Designing a nanobody against an Iapetusvirus DUF488 domain-containing protein

Target sequence: MRMVWSYREKAFECFTIQIAKHRLLHRTDVEFLDTTVKSGDKVFAPSTELLWAYKCGHLTEAEYVERFYRLCRQRFRRDPEPWLRLIRKGRVALACYCRDGEFCHRHLLVDILEKICRSEGIAFYYGGEITC

Starting nanobody: QVQLQESGGGLVEAGGSLRLSCLGSGLISEISLMGWFRQAPGKEREFVASILNVTRLTNYADSVKGRFTISRDNAKNTVYLQMSSLKPEDTAVYYCAGISFDRPDVWGQGTQVTVSS

Modelled complex:
């Protein structure tokens, strides 16, 4: 599929949010994305095996980060369209159960999306955690 | 291709402080996660601290929480590890590393930290 951009769609703004605070996005133009293993879009979630290995203490945080990046890299290489489609939405909040400041794959996704935007020539902005 | 060079190691008395620096030869703002690892003689390399580029989320090993602080200064192309309340068990070679989504991992050559009692 050929991607077509207008000047109005050359930027992507990314946020993070706790899933319980989804109502803060009502009456905004920020798209909600559930990234959790159970209910979310699996393209953006850790695999069940990776999450289990981390929670059971079999992986350090650095090992988790490396494996999550590898997983997402493989997904992007196999099919980049879900990632590009997300970016075309313009303004997106990545949701998970973790509190603000806790280690969470949402923050890794922010980095991944920044890298994809850079390679696509799309301006990237991180607007922070939505708390109010 | 980024290369990393650590500095700031040395001999320090227990309870003292030391600041390690990690200078990149290319832009560290292109590296997803910058981190510090350490290896004591006869032991495996262990994670110490990390900082993400975009969100600035930091993580620390339990053994250093509250005593060590990681930071990055993109203008100086440098990552720091501020170490305080140093203990003899912190004695190790400290390595700076970068883990990225879009490029291979990179490691520095290491800097020795020795904490005397």
């Amino acid at each position: 599929m050929r991607m077509v951009w207008s000047y109005r769609e050359k930027a992507f703004e990314c946020f993070t949010i706790q899933i319980a605070k989804h109502r803060l996005l009502h009456r905004t133009d920020v798209e909600f994305l559930d990234t959790t293993v159970k209910s979310g879009d699996k393209v953006f979630a850790p695999s069940t095996e990776l999450l289990w290995a981390y929670k059971c203490g079999h992986l350090t945080e650095a090992e988790y980060v490396e494996r999550f990046y590898r997983l997402c890299r493989q997904r992007f290489r196999r099919d980049p369209e879900p990632w590009l489609r997300l970016i075309r939405k313009g303004r997106v909040a990545l949701a998970c159960y973790c509190r603000d400041g806790e280690f969470c794959h949402r923050h890794l996704l922010v980095d991944i999306l920044e890298k994809i935007c850079r390679s696509e020539g799309i301006a990237f902005y991180y607007g922070g955690e939505i708390t109010c | 291709q980024v290369q990393l060079q650590e500095s700031g190691g040395g001999l320090v008395e227990a309870g003292g402080s030391l600041r390690l620096s990690c200078l990149g030869s290319g832009l560290i703002s292109e590296i997803s996660l910058m981190g510090w690892f350490r290896q004591a003689p006869g032991k495996e390399r262990e994670f110490v601290a990390s900082i993400l580029n975009v969100t600035r989320l930091t993580n620390y090993a339990d053994s250093v929480k509250g005593r060590f602080t990681i930071s990055r200064d993109n203008a100086k192309n440098t990552v720091y590890l501020q170490m305080s309340s140093l203990k003899p068990e912190d004695t190790a070679v400290y390595y700076c590393a970068g883990i990225s989504f879009d490029r291979p991992d990179v490691w520095g050559q290491g800097t020795q930290v020795t904490v005397s009692s």

The site is mostly helical. It takes in the target's residues from E61 to F76 and from H107 to R118, with a loop at G101 to F103 and the strand residues F124 and Y126 alongside. Numbering is sequential along each chain and follows no antibody scheme.

Every structure and binding outcome here is predicted, and none is measured. Each round is compared with the parent, the best design up to that point.

Round 1. Q: Is predicted binding to the target diminished in the F101H variant? A: Yes, greatly diminished. In the parent, F101 of CDR3 lies against the target's Y69, C72, R73 and I112, and its backbone hydrogen-bonds to R73. With histidine, the nanobody cannot be placed reliably on the target. A smaller, more polar ring probably suits this largely nonpolar patch poorly. F101 stays.

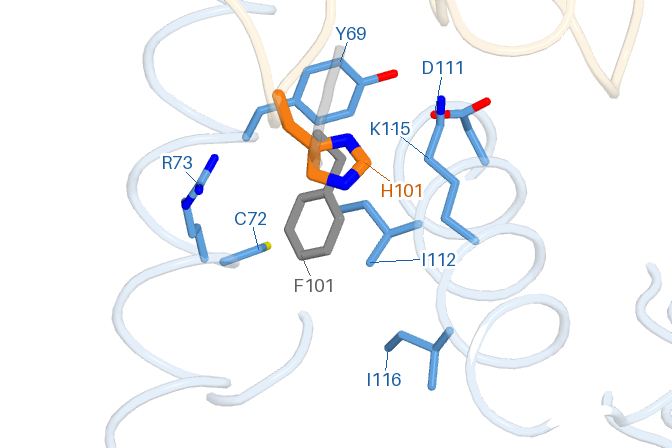
F101H with the target's Y69, C72, R73 and I112, showing the old side chain in gray, the new one in orange and target residues in blue. The close-ups each come from a single predicted structure, whose polar contacts are dashed; the text counts only contacts that most of the models share.

Round 2. Q: Do E30Y and S32Y together help or hurt predicted binding? A: They hurt badly. In the parent's CDR1, E30 makes a backbone hydrogen bond to the target's K115, and S32 sits against the target's Y69 and D111. The variant has no dependable pose. Two bulky rings may crowd this loop, but neither can be blamed separately, and both are discarded.

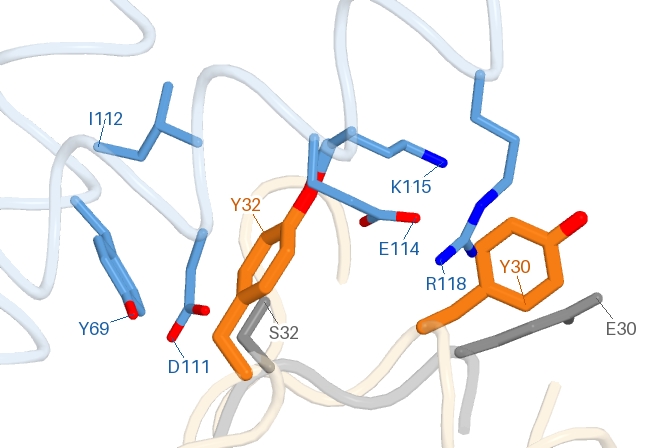
E30Y and S32Y with the target's Y69, D111, K115 and R118.

Round 3. Q: Would dropping D105N from the panel mean missing a better binder? A: Yes, keep it; it is predicted to bind better. D105 in CDR3 puts a negative charge near the target's negative E66. Asparagine is similar in size but neutral, and it hydrogen-bonds to E66. Trading repulsion for attraction is the likely reason for the gain. This variant becomes the parent.

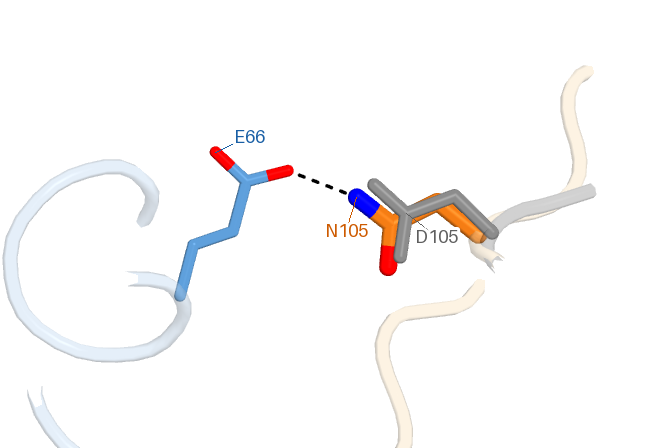
D105N with the target's E66.

Round 4. Q: Would S32E make the binder better? A: Probably not; its predicted binding looks far worse. Like serine, the new CDR1 glutamate touches the target's Y69 and D111, and it adds a salt bridge to K115. The binder's S29 and E30 also gain polar contacts with the target's R118. These additions do not explain the decline. Perhaps fitting a longer, acidic side chain beside D111 costs more than they return. S32 stays.

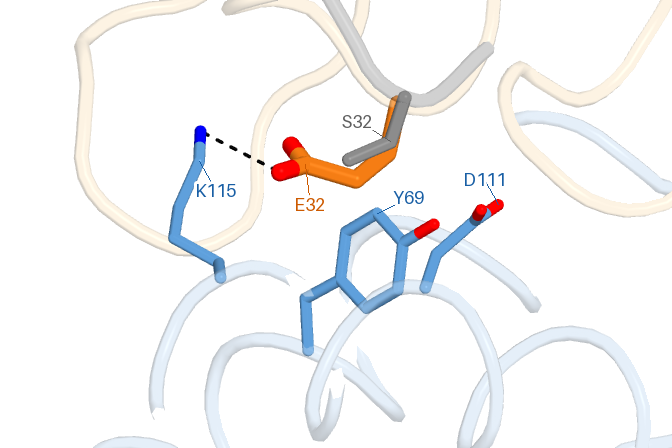
S32E with the target's Y69, D111 and K115.

Round 5. Q: Assume E30D is introduced. Is binding to the target predicted to drop? A: No, it is predicted to stay about level. The shorter acid in CDR1 keeps the backbone hydrogen bond to the target's K115 and adds a salt bridge to R118. That bridge brings no clear benefit, possibly because water competes for both charges. The parent keeps E30.

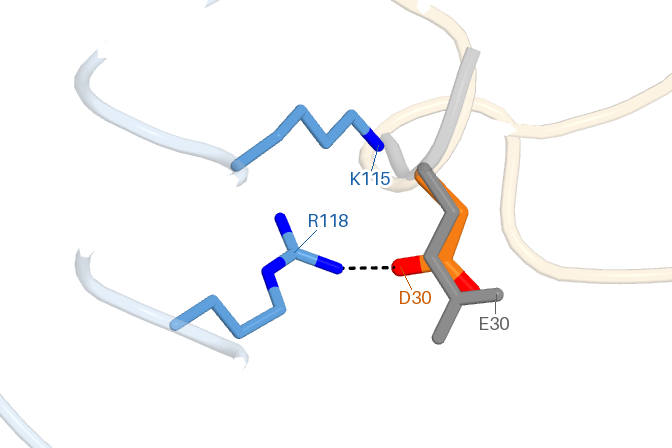
E30D with the target's K115 and R118.

Round 6. Q: What happens to binding when I31G and S32K go in? A: Predicted binding decreases sharply. In the parent's CDR1, I31 only grazes the target's K115, while S32 rests against Y69 and D111. The variant finds no convincing position on the target. Glycine may loosen the loop, and lysine may be too long for the serine's place, but the effects cannot be separated. Neither is kept.

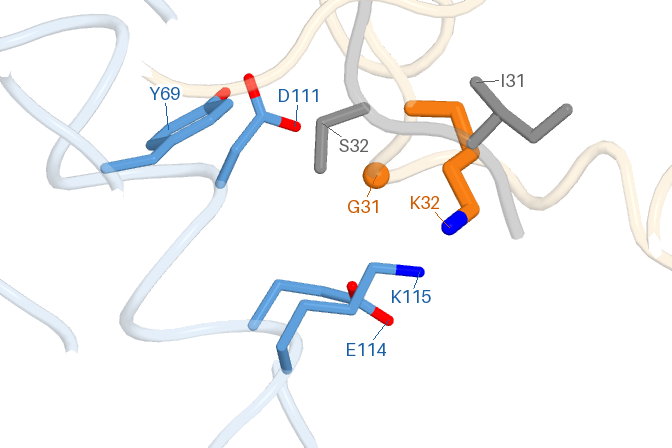
I31G and S32K, laid onto the parent's pose, with the target's Y69, D111, E114 and K115.

Round 7. Q: Is predicted binding diminished in the variant carrying L57G and F101Q? A: Yes, severely. The parent's L57, in CDR2, covers the target's G101, E102, F103 and H107, while F101 occupies the patch around Y69 and I112. With one side chain removed and the other made polar, no trustworthy complex emerges. Lost nonpolar contact is a plausible cause, though each substitution's share is unknown. The parent stands.

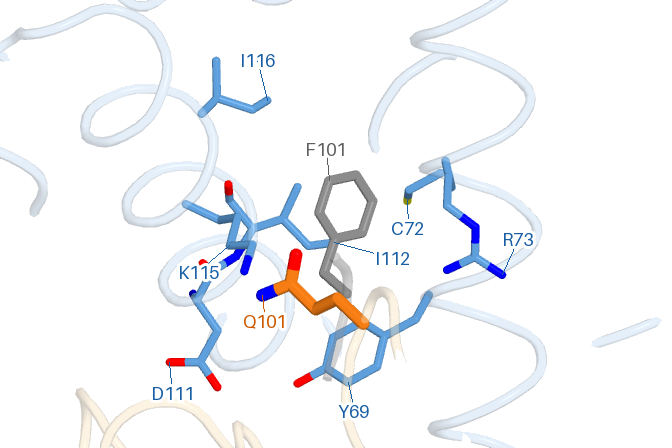
F101Q with the target's Y69, C72, R73, I112 and K115.

Round 8. Q: Do L52I and T55N, both in CDR2, help or hurt? A: They hurt predicted binding. L52 lies against the target's H107 and L108, whereas isoleucine merely brushes H107. T55 touches the target's H107, V110 and Y126; asparagine hydrogen-bonds to H107 and still meets Y126, but loses V110. The binder's L57 also loses the target's E102 and F103. A looser CDR2 fit seems to outweigh both the hydrogen bond and the easing of a repulsion between the binder's R103 and the target's K115. The pair, tested only together, is discarded.

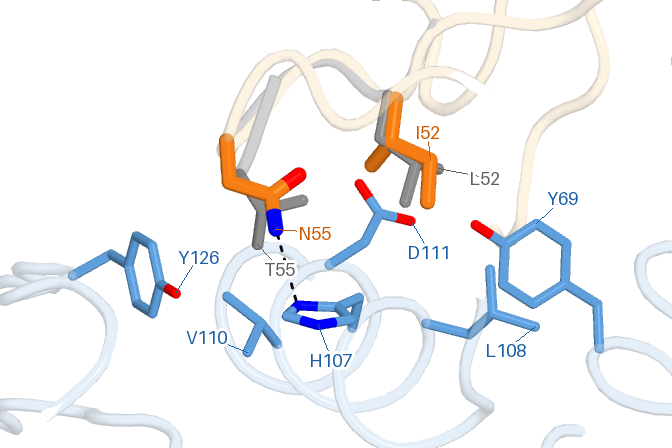
L52I and T55N with the target's H107, L108, V110 and Y126.

Round 9. Q: Would skipping F101H on the present parent, which carries D105N, mean missing a better binder? A: No, drop it; predicted binding declines steeply. Here phenylalanine touches the target's K115 as well as Y69, C72, R73 and I112, and histidine again leaves the pose uncertain. The gain elsewhere in CDR3 apparently cannot offset a polar ring at this position. F101 stays.

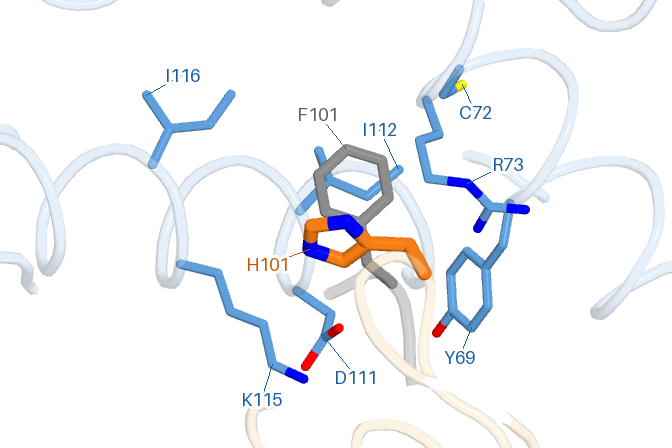
F101H with the target's Y69, C72, R73, I112 and K115.

Round 10. Q: Would E30D with M34V make the binder better? A: Probably, yes; predicted binding improves. As in round 5, D30 keeps the backbone bond to the target's K115 and adds a salt bridge to R118. Position 34, also in CDR1, has no lasting target contact as methionine or valine. Since E30D alone makes little difference to the same parent, M34V appears to matter, by itself or in concert with it. The contacts do not show how, though valine might steady the loop. Both pass into the new parent.

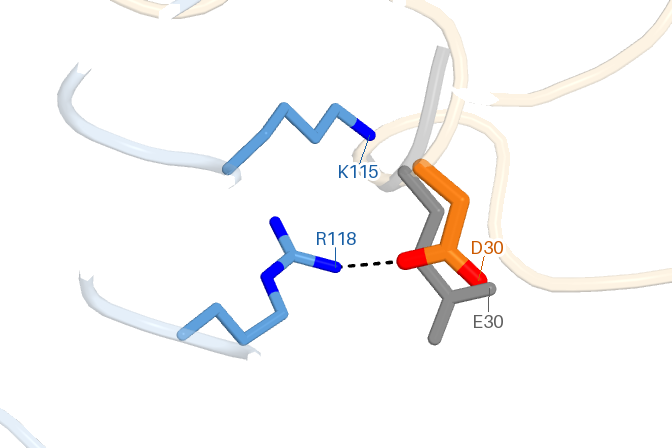
E30D with the target's K115 and R118.

Round 11. Q: Assume F101N is introduced. Is binding predicted to drop? A: Yes, and by a wide margin. Asparagine keeps the target's Y69 and I112 and the backbone bond to R73, and it adds contact with K115 and a hydrogen bond to the backbone of D111. However, it no longer lies against C72 and R73. Elsewhere, the binder's S29 gains a backbone bond to the target's R118, and its framework F47 loses the target's E61. New hydrogen bonds seem a poor exchange for the phenyl ring, so F101 is retained.

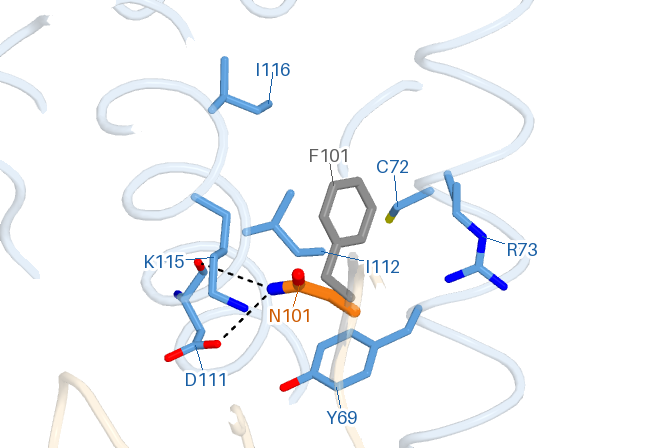
F101N with the target's Y69, C72, R73, D111, I112 and K115.

Round 12. Q: What happens to binding with I99P and F101W in CDR3? A: Predicted binding decreases greatly. I99 spans the target's A62, V65, E66 and Y69, but proline meets only Y69. Tryptophan reaches the target's F76 and K115 and keeps C72, R73 and I112, yet loses Y69. The binder's D30, F47 and L52 also lose contacts, while its S29 gains a backbone bond to the target's K115. Proline's rigidity or tryptophan's bulk could be shifting the fit, and this round cannot tell which. Neither is carried forward.

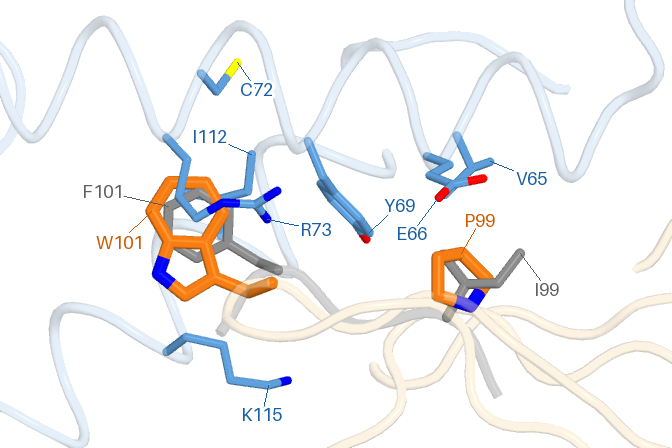
I99P and F101W with the target's V65, E66, Y69, C72, R73 and I112.

Round 13. Q: Is predicted binding diminished in the S32R variant? A: Yes, heavily. In this parent, S32 touches the target's Y69 and D111 and hydrogen-bonds to D111. Arginine gives up that bond and forms a salt bridge to the target's E114, but comes near the positive K115 and R118. The binder's D30 and D102 lose contacts with K115, and its F47 loses the target's E61. Both charges fare badly at position 32, and every replacement tried is larger than serine, so limited room is the likeliest common cause. S32 remains.

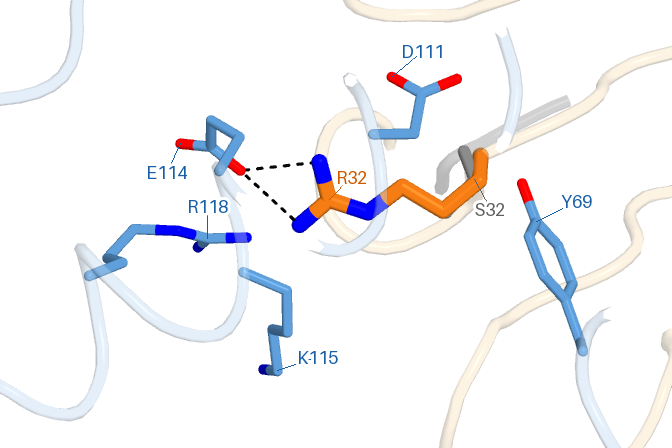
S32R with the target's Y69, D111, E114, K115 and R118.

Round 14. Q: Does L33Y help or hurt predicted binding? A: It helps. L33 in CDR1 touches only the target's V65. Tyrosine keeps that contact, extends over A62 and E61, and hydrogen-bonds to E61. The binder's V54 also picks up the target's F124. A ring that covers more helix and ends in a hydroxyl seems well matched to a nonpolar surface edged by an acid. This variant becomes the parent.

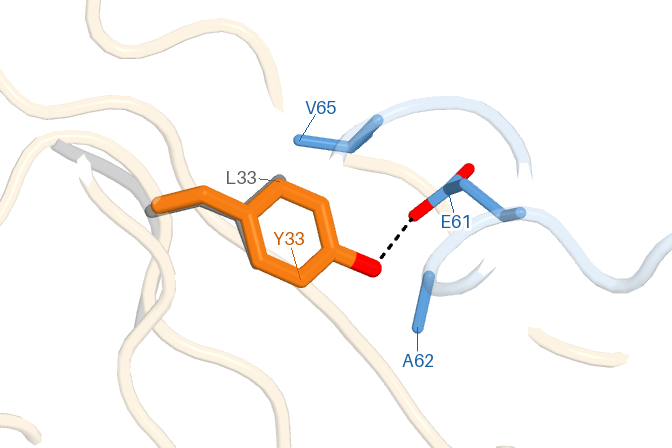
L33Y with the target's E61, A62 and V65.

Round 15. Q: Would leaving out L57T mean missing a better binder? A: No, it is predicted to bind about the same. The smaller CDR2 threonine keeps the target's H107 but gives up G101, E102 and F103. The binder's N59 takes up contact with F103, while its V54 loses the target's F124. Either N59 compensates or leucine's contacts with the loop contribute little. The parent keeps L57.

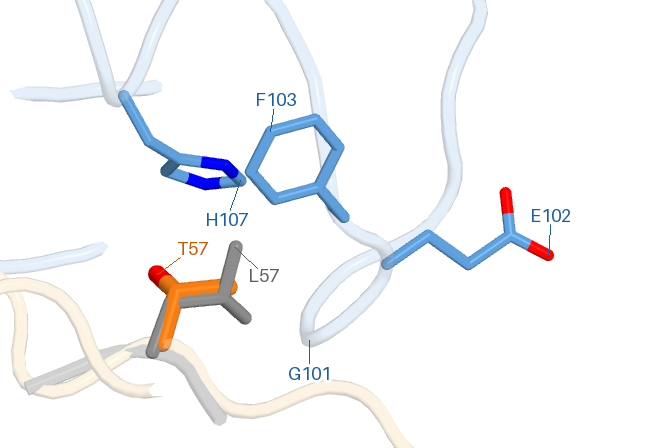
L57T with the target's G101, E102, F103 and H107.

The best design overall is the round 14 variant, carrying E30D, L33Y, M34V and D105N. Its modelled interface is confident, and it is predicted to bind far better than the starting nanobody.

Final sequence: QVQLQESGGGLVEAGGSLRLSCLGSGLISDISYVGWFRQAPGKEREFVASILNVTRLTNYADSVKGRFTISRDNAKNTVYLQMSSLKPEDTAVYYCAGISFDRPNVWGQGTQVTVSS

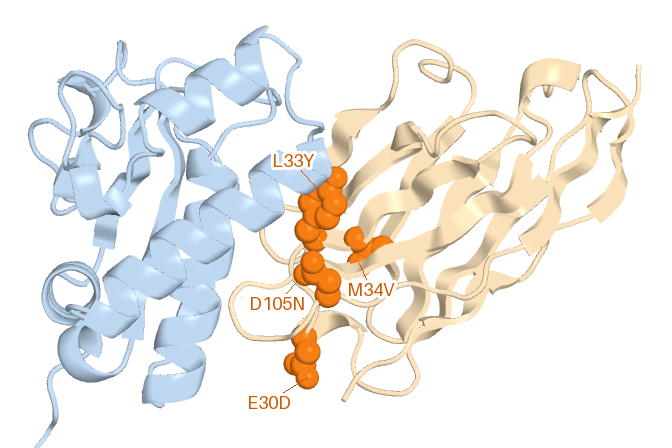
The final complex, with the target in pale blue, the binder in pale orange and side chains that differ from the start as orange spheres.

What does this target want from a binder? The predictions favor phenylalanine at binder position 101, against the target's Y69, C72, R73 and I112, and a small serine at 32, beside Y69 and D111. Along the target's acidic helix, they favor neutral hydrogen-bond donors: tyrosine at 33 for E61 and asparagine at 105 for E66. The binder's I99 lies along that helix, and its L52, V54 and T55 cover the surface around the target's H107, V110 and Y126, though none of these is tested alone.

The target's basic K115 and R118 are met by the binder's D102 and D30, with the latter favored only alongside valine at 34. Position 57 accepts leucine or threonine. The predictions argue against polar replacements at 101, large or charged side chains at 32, an acid facing the target's E66, and giving up a close fit for an extra hydrogen bond or salt bridge.